Mutating a minibinder against a biotin carboxyl carrier protein

The target was the biotin carboxyl carrier protein of acetyl-CoA carboxylase from Lactiplantibacillus, or possibly one domain of it. Its site consisted mostly of loops and strands rich in methionine, proline and leucine, with a hydrophobic helical patch alongside.

Target sequence: MDLQDLDRLVAKYAAAGYEQIRVKAGDLEIEVKQPVANSVTPTTKPSVAATDVTVVKSPMVGVLHLASDVKVGQAVTHGQELGQIESMKLFNALPAPSDGTITAILVADQATVEFDQPLFEMRKDR

The binder had 66 residues and two helices, and started as: SRRMIEREFGREWRELLDMFEEVDREARRAEAAKRKDERRIRMYERIMRMIQEEAKRLWRDFLRAL

This is the structural model for those sequences.
């Protein structure tokens, strides 16, 4: 894709706004997307058998920046920032999905993360 | 469903990210050129800001939909 084609495409998105991007994404997805971007073969998925354990997953591709007070054993409240995911030079706050306690941190600070990648395990309050 | 909302968001975010990265590559090439074209650099920066604005709206709407 050369510069002139890119300029026309982006100007069209900007003029059409949010809804047009979803519709054009379908068309672009057909031509541009290569869904075989990864070969993820986890040998075993350790499923924590504890009844209240929840996995917090990344909603987007980016770099995870852990909040300074996040550690195993920390109590968190619903909506509390667990970290930020840096993407497109934006820092998107990742909220805790519920009240509870962090039981595991599955990725390092400043690690690259993918869509749907597990980041934390937590135990919900009853 | 929640998983459908998450997959739709992930797809839309990826498309904005791919476009942003392509424009960023072109901006870096324009900056590295022996003779900088400041009009072209400003154009790329404007386009990147527009993509960022749309990404912010997409993130906000995603959080509300959850």
């Amino acid at each position: 894709m050369d510069l002139q084609d890119l300029d026309r495409l982006v100007a069209k998105y900007a003029a059409a706004g949010y809804e047009q991007i979803r519709v054009k994404a379908g068309d672009l997805e057909i031509e541009v997307k290569q869904p075989v971007a990864n070969s993820v073969t986890p040998t075993t998925k350790p499923s924590v058998a504890a009844t209240d354990v929840t996995v917090v997953k990344s909603p987007m591709v980016g770099v995870l920046h852990l909040a300074s007070d996040v550690k195993v054993g920390q109590a968190v409240t619903h909506g509390q920032e667990l970290g930020q995911i840096e993407s497109m030079k934006l820092f998107n706050a990742l909220p805790a999905p519920s009240d509870g306690t962090i039981t595991a941190i599955l990725v390092a600070d400043q690690a690259t993360v993918e869509f749907d990648q597990p980041l934390f395990e937590m135990r919900k309050d009853r | 469903s929640r998983r459908m909302i998450e997959r739709e968001f992930g797809r839309e975010w990826r498309e904005l990210l791919d476009m942003f990265e392509e424009v960023d590559r072109e901006a870096r090439r324009a900056e590295a050129a022996k003779r900088k074209d400041e009009r072209r650099i400003r154009m790329y920066e404007r386009i990147m800001r527009m993509i960022q604005e749309e990404a912010k709206r997409l993130w906000r709407d995603f959080l509300r939909a959850l």

All structures here were computer models of the complex, and every outcome was predicted from them rather than measured. Each candidate carried binder mutations made on the best design so far and was compared with that design.

The first candidate combined glutamate 12 to glutamine, leucine 17 to tryptophan, tyrosine 44 to valine and tryptophan 59 to phenylalanine, and ranked far lower than the start. On the first helix, Glu12 had no lasting partner, while Leu17 had rested on the target's Val61 and Met88. On the second, Tyr44 had met target Leu3, and Trp59 had covered target Pro59, Met60 and Asn92. The mutant could not be placed reliably, and with three contact residues resized together, none could be blamed individually.

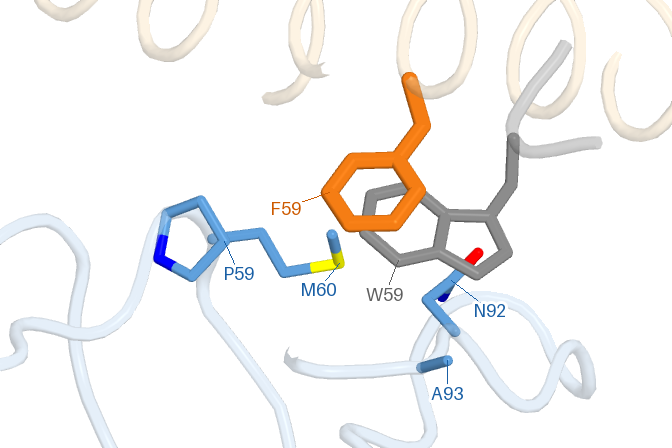
Tryptophan 59 to phenylalanine near target Pro59, Met60 and Asn92, with the old side chain gray, the new one orange and target residues blue. The close-ups each come from a single predicted structure, whose polar contacts are dashed; only those that persist from model to model count as bonds in the text.

Phenylalanine 20 to arginine was expected to reduce affinity sharply. This first-helix ring had lain against the target's Met88 and Lys89, and the mutant gave no trustworthy complex. Arginine probably gave up nonpolar coverage of the methionine while bringing positive charge toward the lysine.

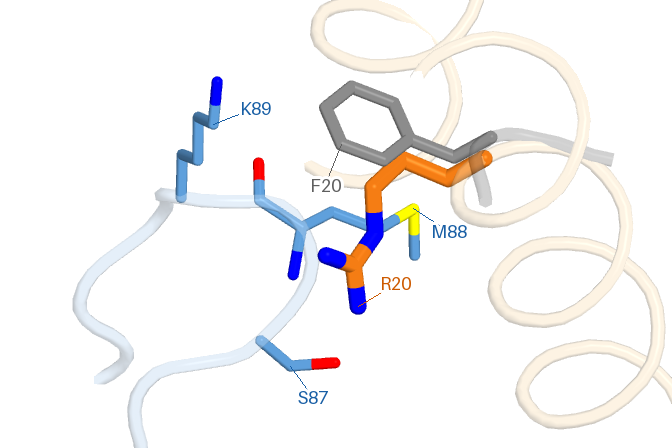
Phenylalanine 20 to arginine, overlaid on the earlier pose beside target Met88 and Lys89.

Isoleucine 47 to methionine, in the second helix, ranked higher and was carried forward. Ile47 had touched the target's Val10, whereas Met47 met Leu6 on the same helical patch as the binder repositioned. A flexible, unbranched side chain may have adapted more easily to that greasy surface.

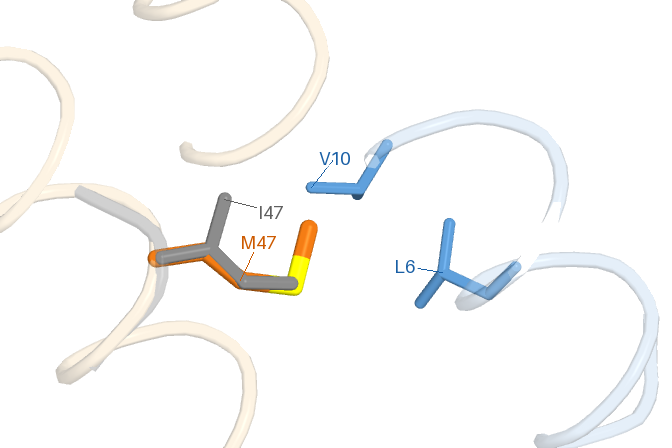
Isoleucine 47 to methionine near target Leu6 and Val10, with the old binder overlaid on the new pose.

A candidate with serine 1 to tryptophan, glycine 10 to leucine, leucine 16 to valine and leucine 17 to phenylalanine ranked far lower. Ser1 had no regular partner, and Gly10 had just grazed the target's Pro59 and Phe115. Both leucines had pressed against target Met88, with Leu17 also reaching target Val61. The mutant's placement was uncertain, so crowding at position 10 and a poorer fit around the methionine remained only possibilities.

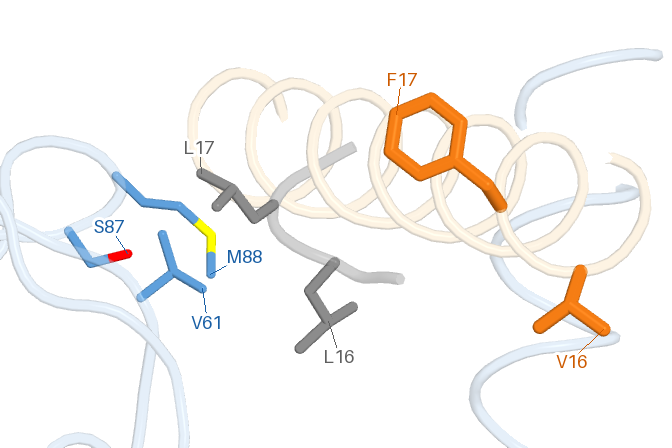
Leucine 17 to phenylalanine and leucine 16 to valine, overlaid on the earlier pose near target Val61 and Met88.

Phenylalanine 20 to isoleucine was expected to reduce affinity greatly. The ring's contacts with the target's Met88 and Lys89 gave way to no dependable arrangement. Since isoleucine is nonpolar, charge could not explain both results at this position; the broad aromatic face seemed to matter.

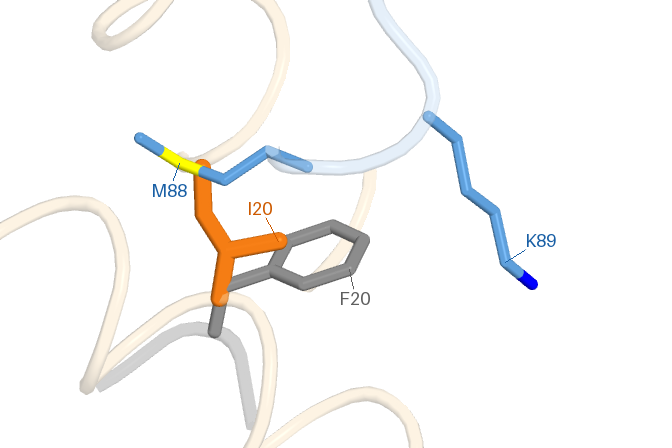
Phenylalanine 20 to isoleucine, overlaid on the earlier pose beside target Met88 and Lys89.

With arginine 11 to valine, the design ranked far lower. Arg11 had no consistent target partner and the mutant could not be positioned with confidence, so contacts did not explain this. Valine branches close to the backbone and suits helices poorly, which may have unsettled the first helix.

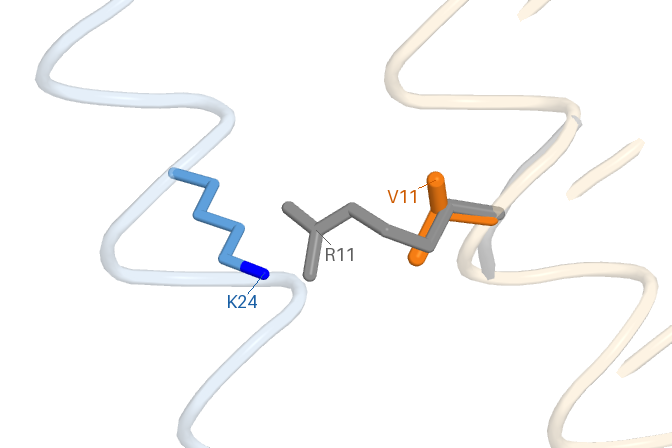
Arginine 11 to valine, overlaid on the earlier pose with target Lys24.

Glutamine 52 to tyrosine ranked far lower. From the second helix, Gln52 had hydrogen-bonded to the backbone of the target's Met88 and leaned on its Leu90. No convincing complex emerged with tyrosine, whose rigid ring probably could not put a polar group where the amide had been.

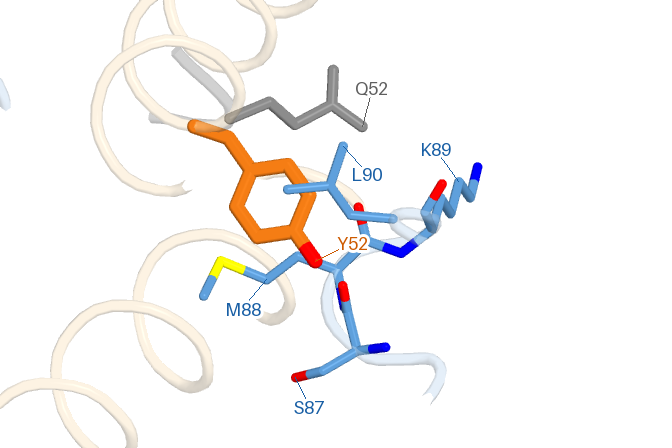
Glutamine 52 to tyrosine, overlaid on the earlier pose near target Met88 and Leu90.

Together, phenylalanine 9 to isoleucine, glycine 10 to aspartate, methionine 19 to glycine and alanine 55 to isoleucine were expected to reduce affinity substantially. Phe9 had covered the target's Pro59 and Met60, Gly10 had skimmed its Pro59 and Phe115, Met19 had met its Tyr13, and Ala55 had sat against its Met88. Lost nonpolar surface, a misplaced charge or crowding could each have contributed, but there was no reliable model to inspect.

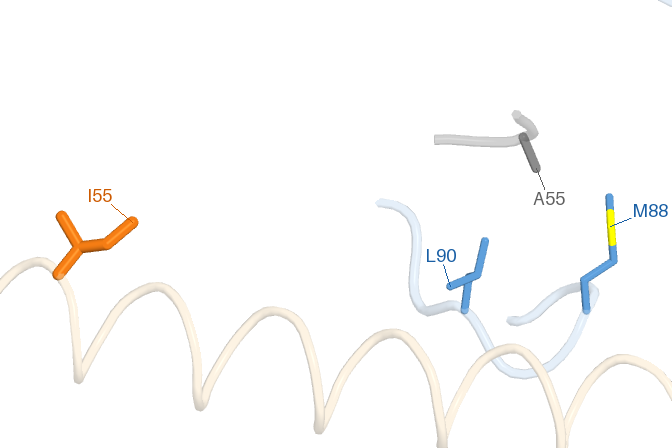
Alanine 55 to isoleucine, overlaid on the earlier pose near target Met88 and Leu90.

Changing glutamine 52 to leucine gave a candidate that ranked far lower and had no well-defined placement. Leucine could in principle suit the target's Leu90, but its side chain cannot hydrogen-bond to the backbone of target Met88. Taken with the tyrosine result, this suggested that a precisely placed amide mattered here.

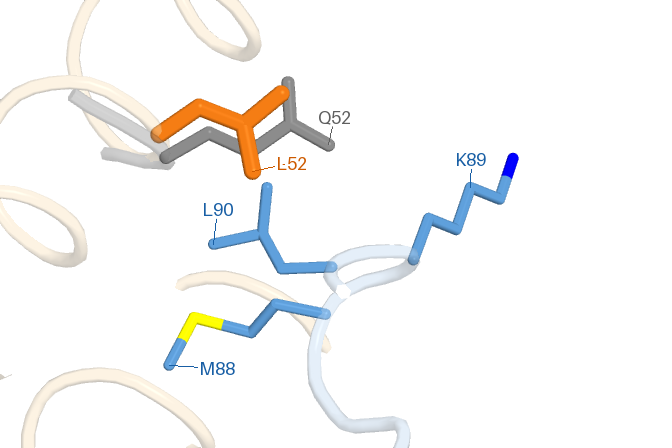
Glutamine 52 to leucine, overlaid on the earlier pose near target Met88, Lys89 and Leu90.

Isoleucine 5 to valine ranked about level and was not adopted. The binder sat somewhat differently, but neither side chain, early in the first helix, held on to the target, so trimming a carbon apparently cost little.

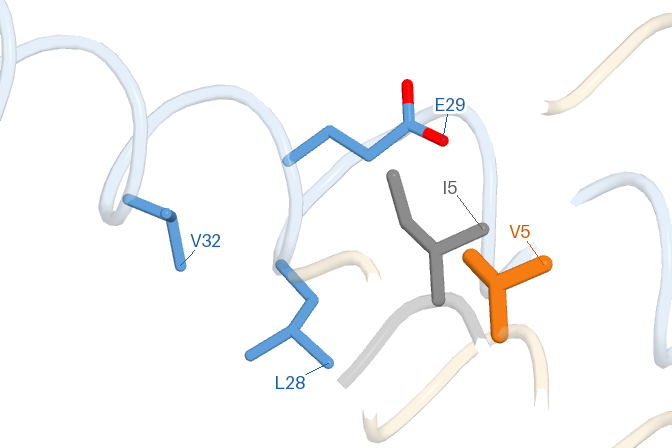
Isoleucine 5 to valine, shown with target Leu28, Glu29 and Val32.

Arginine 7 to valine was expected to reduce affinity markedly. Arg7 had only brushed the target's Phe115, and the mutant's position was unresolved. So light a contact hardly explained the drop; as at position 11, valine may have weakened the first helix.

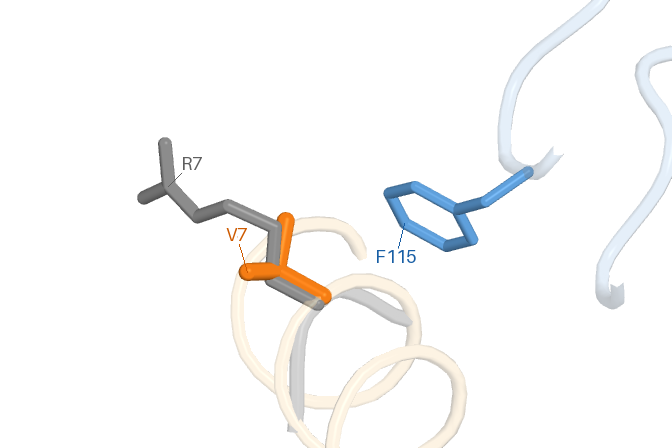
Arginine 7 to valine, overlaid on the earlier pose beside target Phe115.

A candidate combining methionine 4 to arginine, glycine 10 to alanine, tryptophan 59 to tyrosine and leucine 63 to tryptophan ranked higher, and all four mutations joined Met47 in the best design so far. Position 4 still lacked a stable partner. Ala10 settled against the target's Phe115, which glycine had scarcely reached, and alanine also favors helices. Tyr59 kept contact with target Met60 and Asn92, gave up target Pro59 and gained a hydrogen bond to the backbone of target Ala93. Trp63 replaced leucine against target Pro95, offering the aromatic face that prolines often favor. The binder also moved, and its Leu17 left target Val61. No single mutation could be credited.

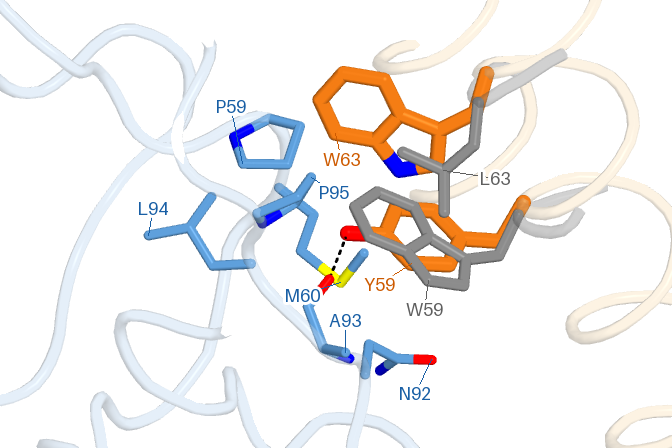
Tryptophan 59 to tyrosine and leucine 63 to tryptophan near target Met60, Asn92, Ala93 and Pro95.

Valine 23 to alanine ranked far lower. Neither residue engaged the target consistently, yet the complex rearranged: the binder's Met47 lost target Leu6, while its Tyr59 picked up target Pro59. The effect looked indirect, perhaps through looser packing between the binder's helices.

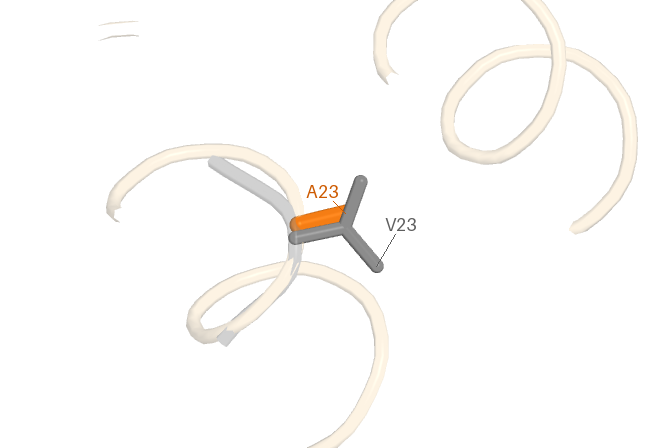
Valine 23 to alanine, with the old binder overlaid on the new pose and no target residue close enough to draw.

Glutamate 8 to aspartate was expected to reduce affinity. Glu8, in the first helix, had made glancing contact with the target's Lys24, whereas Asp8 found no lasting partner and the binder moved. The shorter acid may have fallen out of reach of the lysine, although that contact had been marginal.

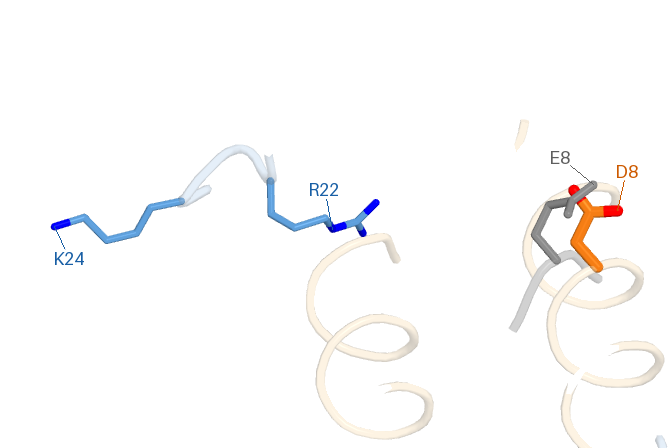
Glutamate 8 to aspartate, shown with target Arg22 and Lys24.

Alanine 30 to leucine was expected to enhance affinity and was kept. Neither side chain, late in the first helix, had a regular target partner, but the binder resettled and its Met47 moved from target Leu6 to target Val10. Direct contacts did not explain the gain; leucine may have improved the binder's internal packing.

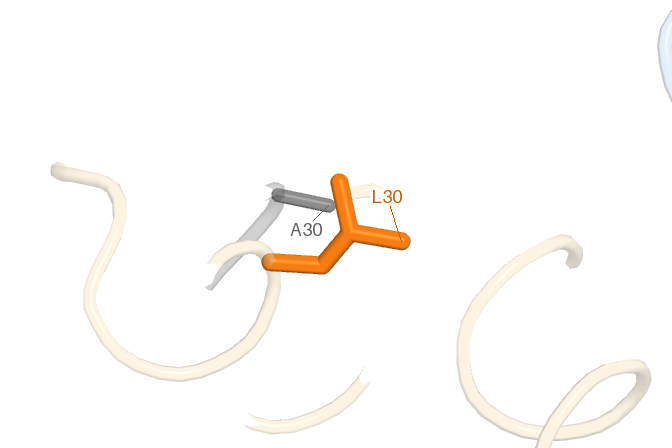
Alanine 30 to leucine, with no target residue close enough to draw.

The combination of arginine 3 to valine, leucine 16 to valine, methionine 19 to tyrosine and aspartate 24 to glutamine ranked far lower. Arg3 and Asp24 had formed salt bridges with the target's Asp116 and Lys89, respectively, while Leu16 had touched target Met88 and Met19 target Tyr13. No credible complex remained. Removing both charges was a plausible cause, but could not be separated from the other changes to the first helix.

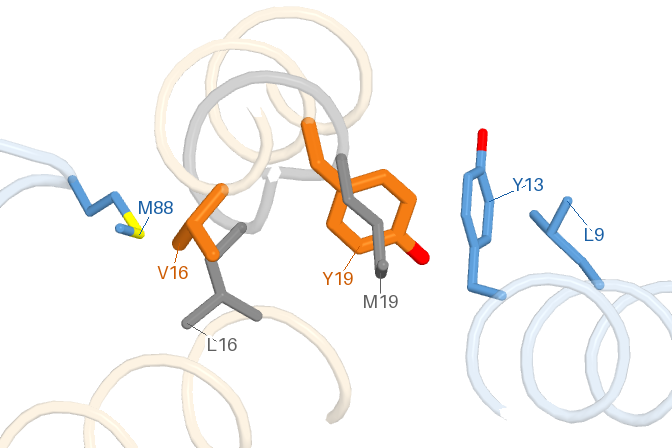
Leucine 16 to valine and methionine 19 to tyrosine, overlaid on the earlier pose near target Leu9, Tyr13 and Met88.

Arginine 39 to lysine left the ranking essentially unchanged and was not retained. This second-helix position stayed positive and without a persistent target contact. Elsewhere, the binder's Glu6 no longer lay close to the like-charged target Asp116, with no evident benefit.

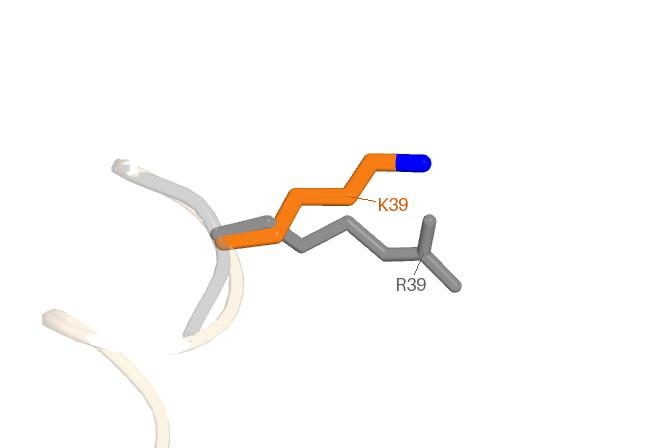
Arginine 39 to lysine, with the old binder overlaid on the new pose and no target residue close enough to draw.

Phenylalanine 20 to tyrosine ranked about the same, so phenylalanine stayed. Tyr20 still covered the target's Met88 but no longer its Lys89. As the binder moved, its Asp24 lost the salt bridge to that lysine and its Glu6 drew away from target Asp116, changes that may have offset each other. Set against arginine and isoleucine, tyrosine supported the inference that this position needed an aromatic ring.

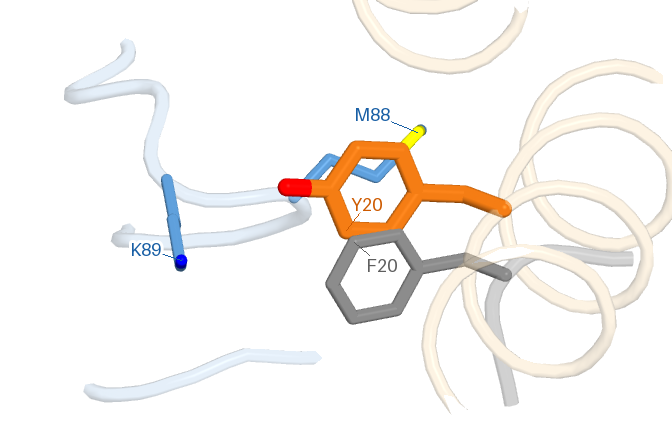
Phenylalanine 20 to tyrosine beside target Met88 and Lys89.

Methionine 19 to leucine was expected to leave affinity about unchanged and was not carried forward. Both first-helix side chains lay against the target's Tyr13, which apparently accepted either medium-sized hydrophobic partner.

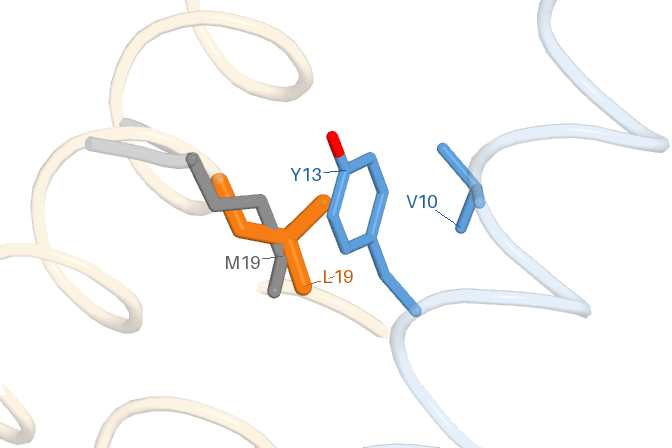
Methionine 19 to leucine near target Val10 and Tyr13.

The best design overall was the candidate that introduced Leu30, and it also carried Arg4, Ala10, Met47, Tyr59 and Trp63. It ranked far higher than the start, with a confidently predicted interface.

Final sequence: SRRRIEREFAREWRELLDMFEEVDREARRLEAAKRKDERRIRMYERMMRMIQEEAKRLYRDFWRAL

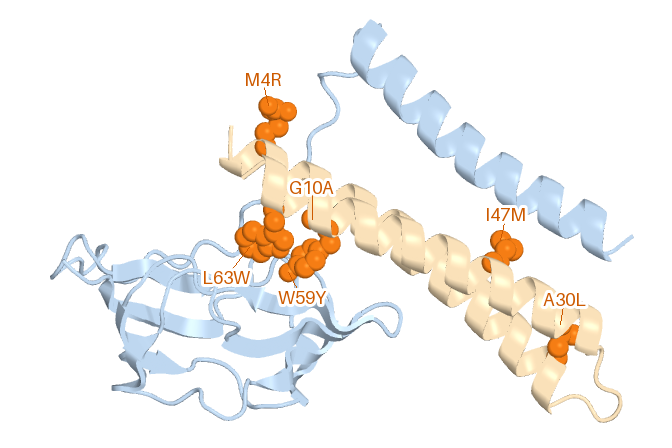
The whole final complex, with the target pale blue, the binder pale orange and side chains that differ from the start as orange spheres.

The predictions favored a binder that surrounded the target's Met88 with nonpolar side chains: Trp13, Leu16, Leu17, the small Ala55 and an aromatic ring at position 20. Further binder rings covered the neighboring surface, with Phe9 on target Pro59 and Met60, Phe62 on target Pro59 and Trp63 on target Pro95. Binder Arg7 and Ala10 met target Phe115, while Tyr44, Met47 and a methionine or leucine at position 19 served the target's helical patch.

The favored polar contacts were hydrogen bonds from binder Gln52 and Tyr59 to the target backbone at Met88 and Ala93, and from binder Trp13 to target Ser87, plus salt bridges from binder Arg3 and Asp24 to target Asp116 and Lys89. Single mutations made the strongest case for the ring at position 20 and the amide at 52; many other contacts were never tested alone. The predictions argued against losing either feature, putting valine at binder positions 7 or 11, or shortening binder Glu8 or Val23, so even positions with little or no target contact called for care.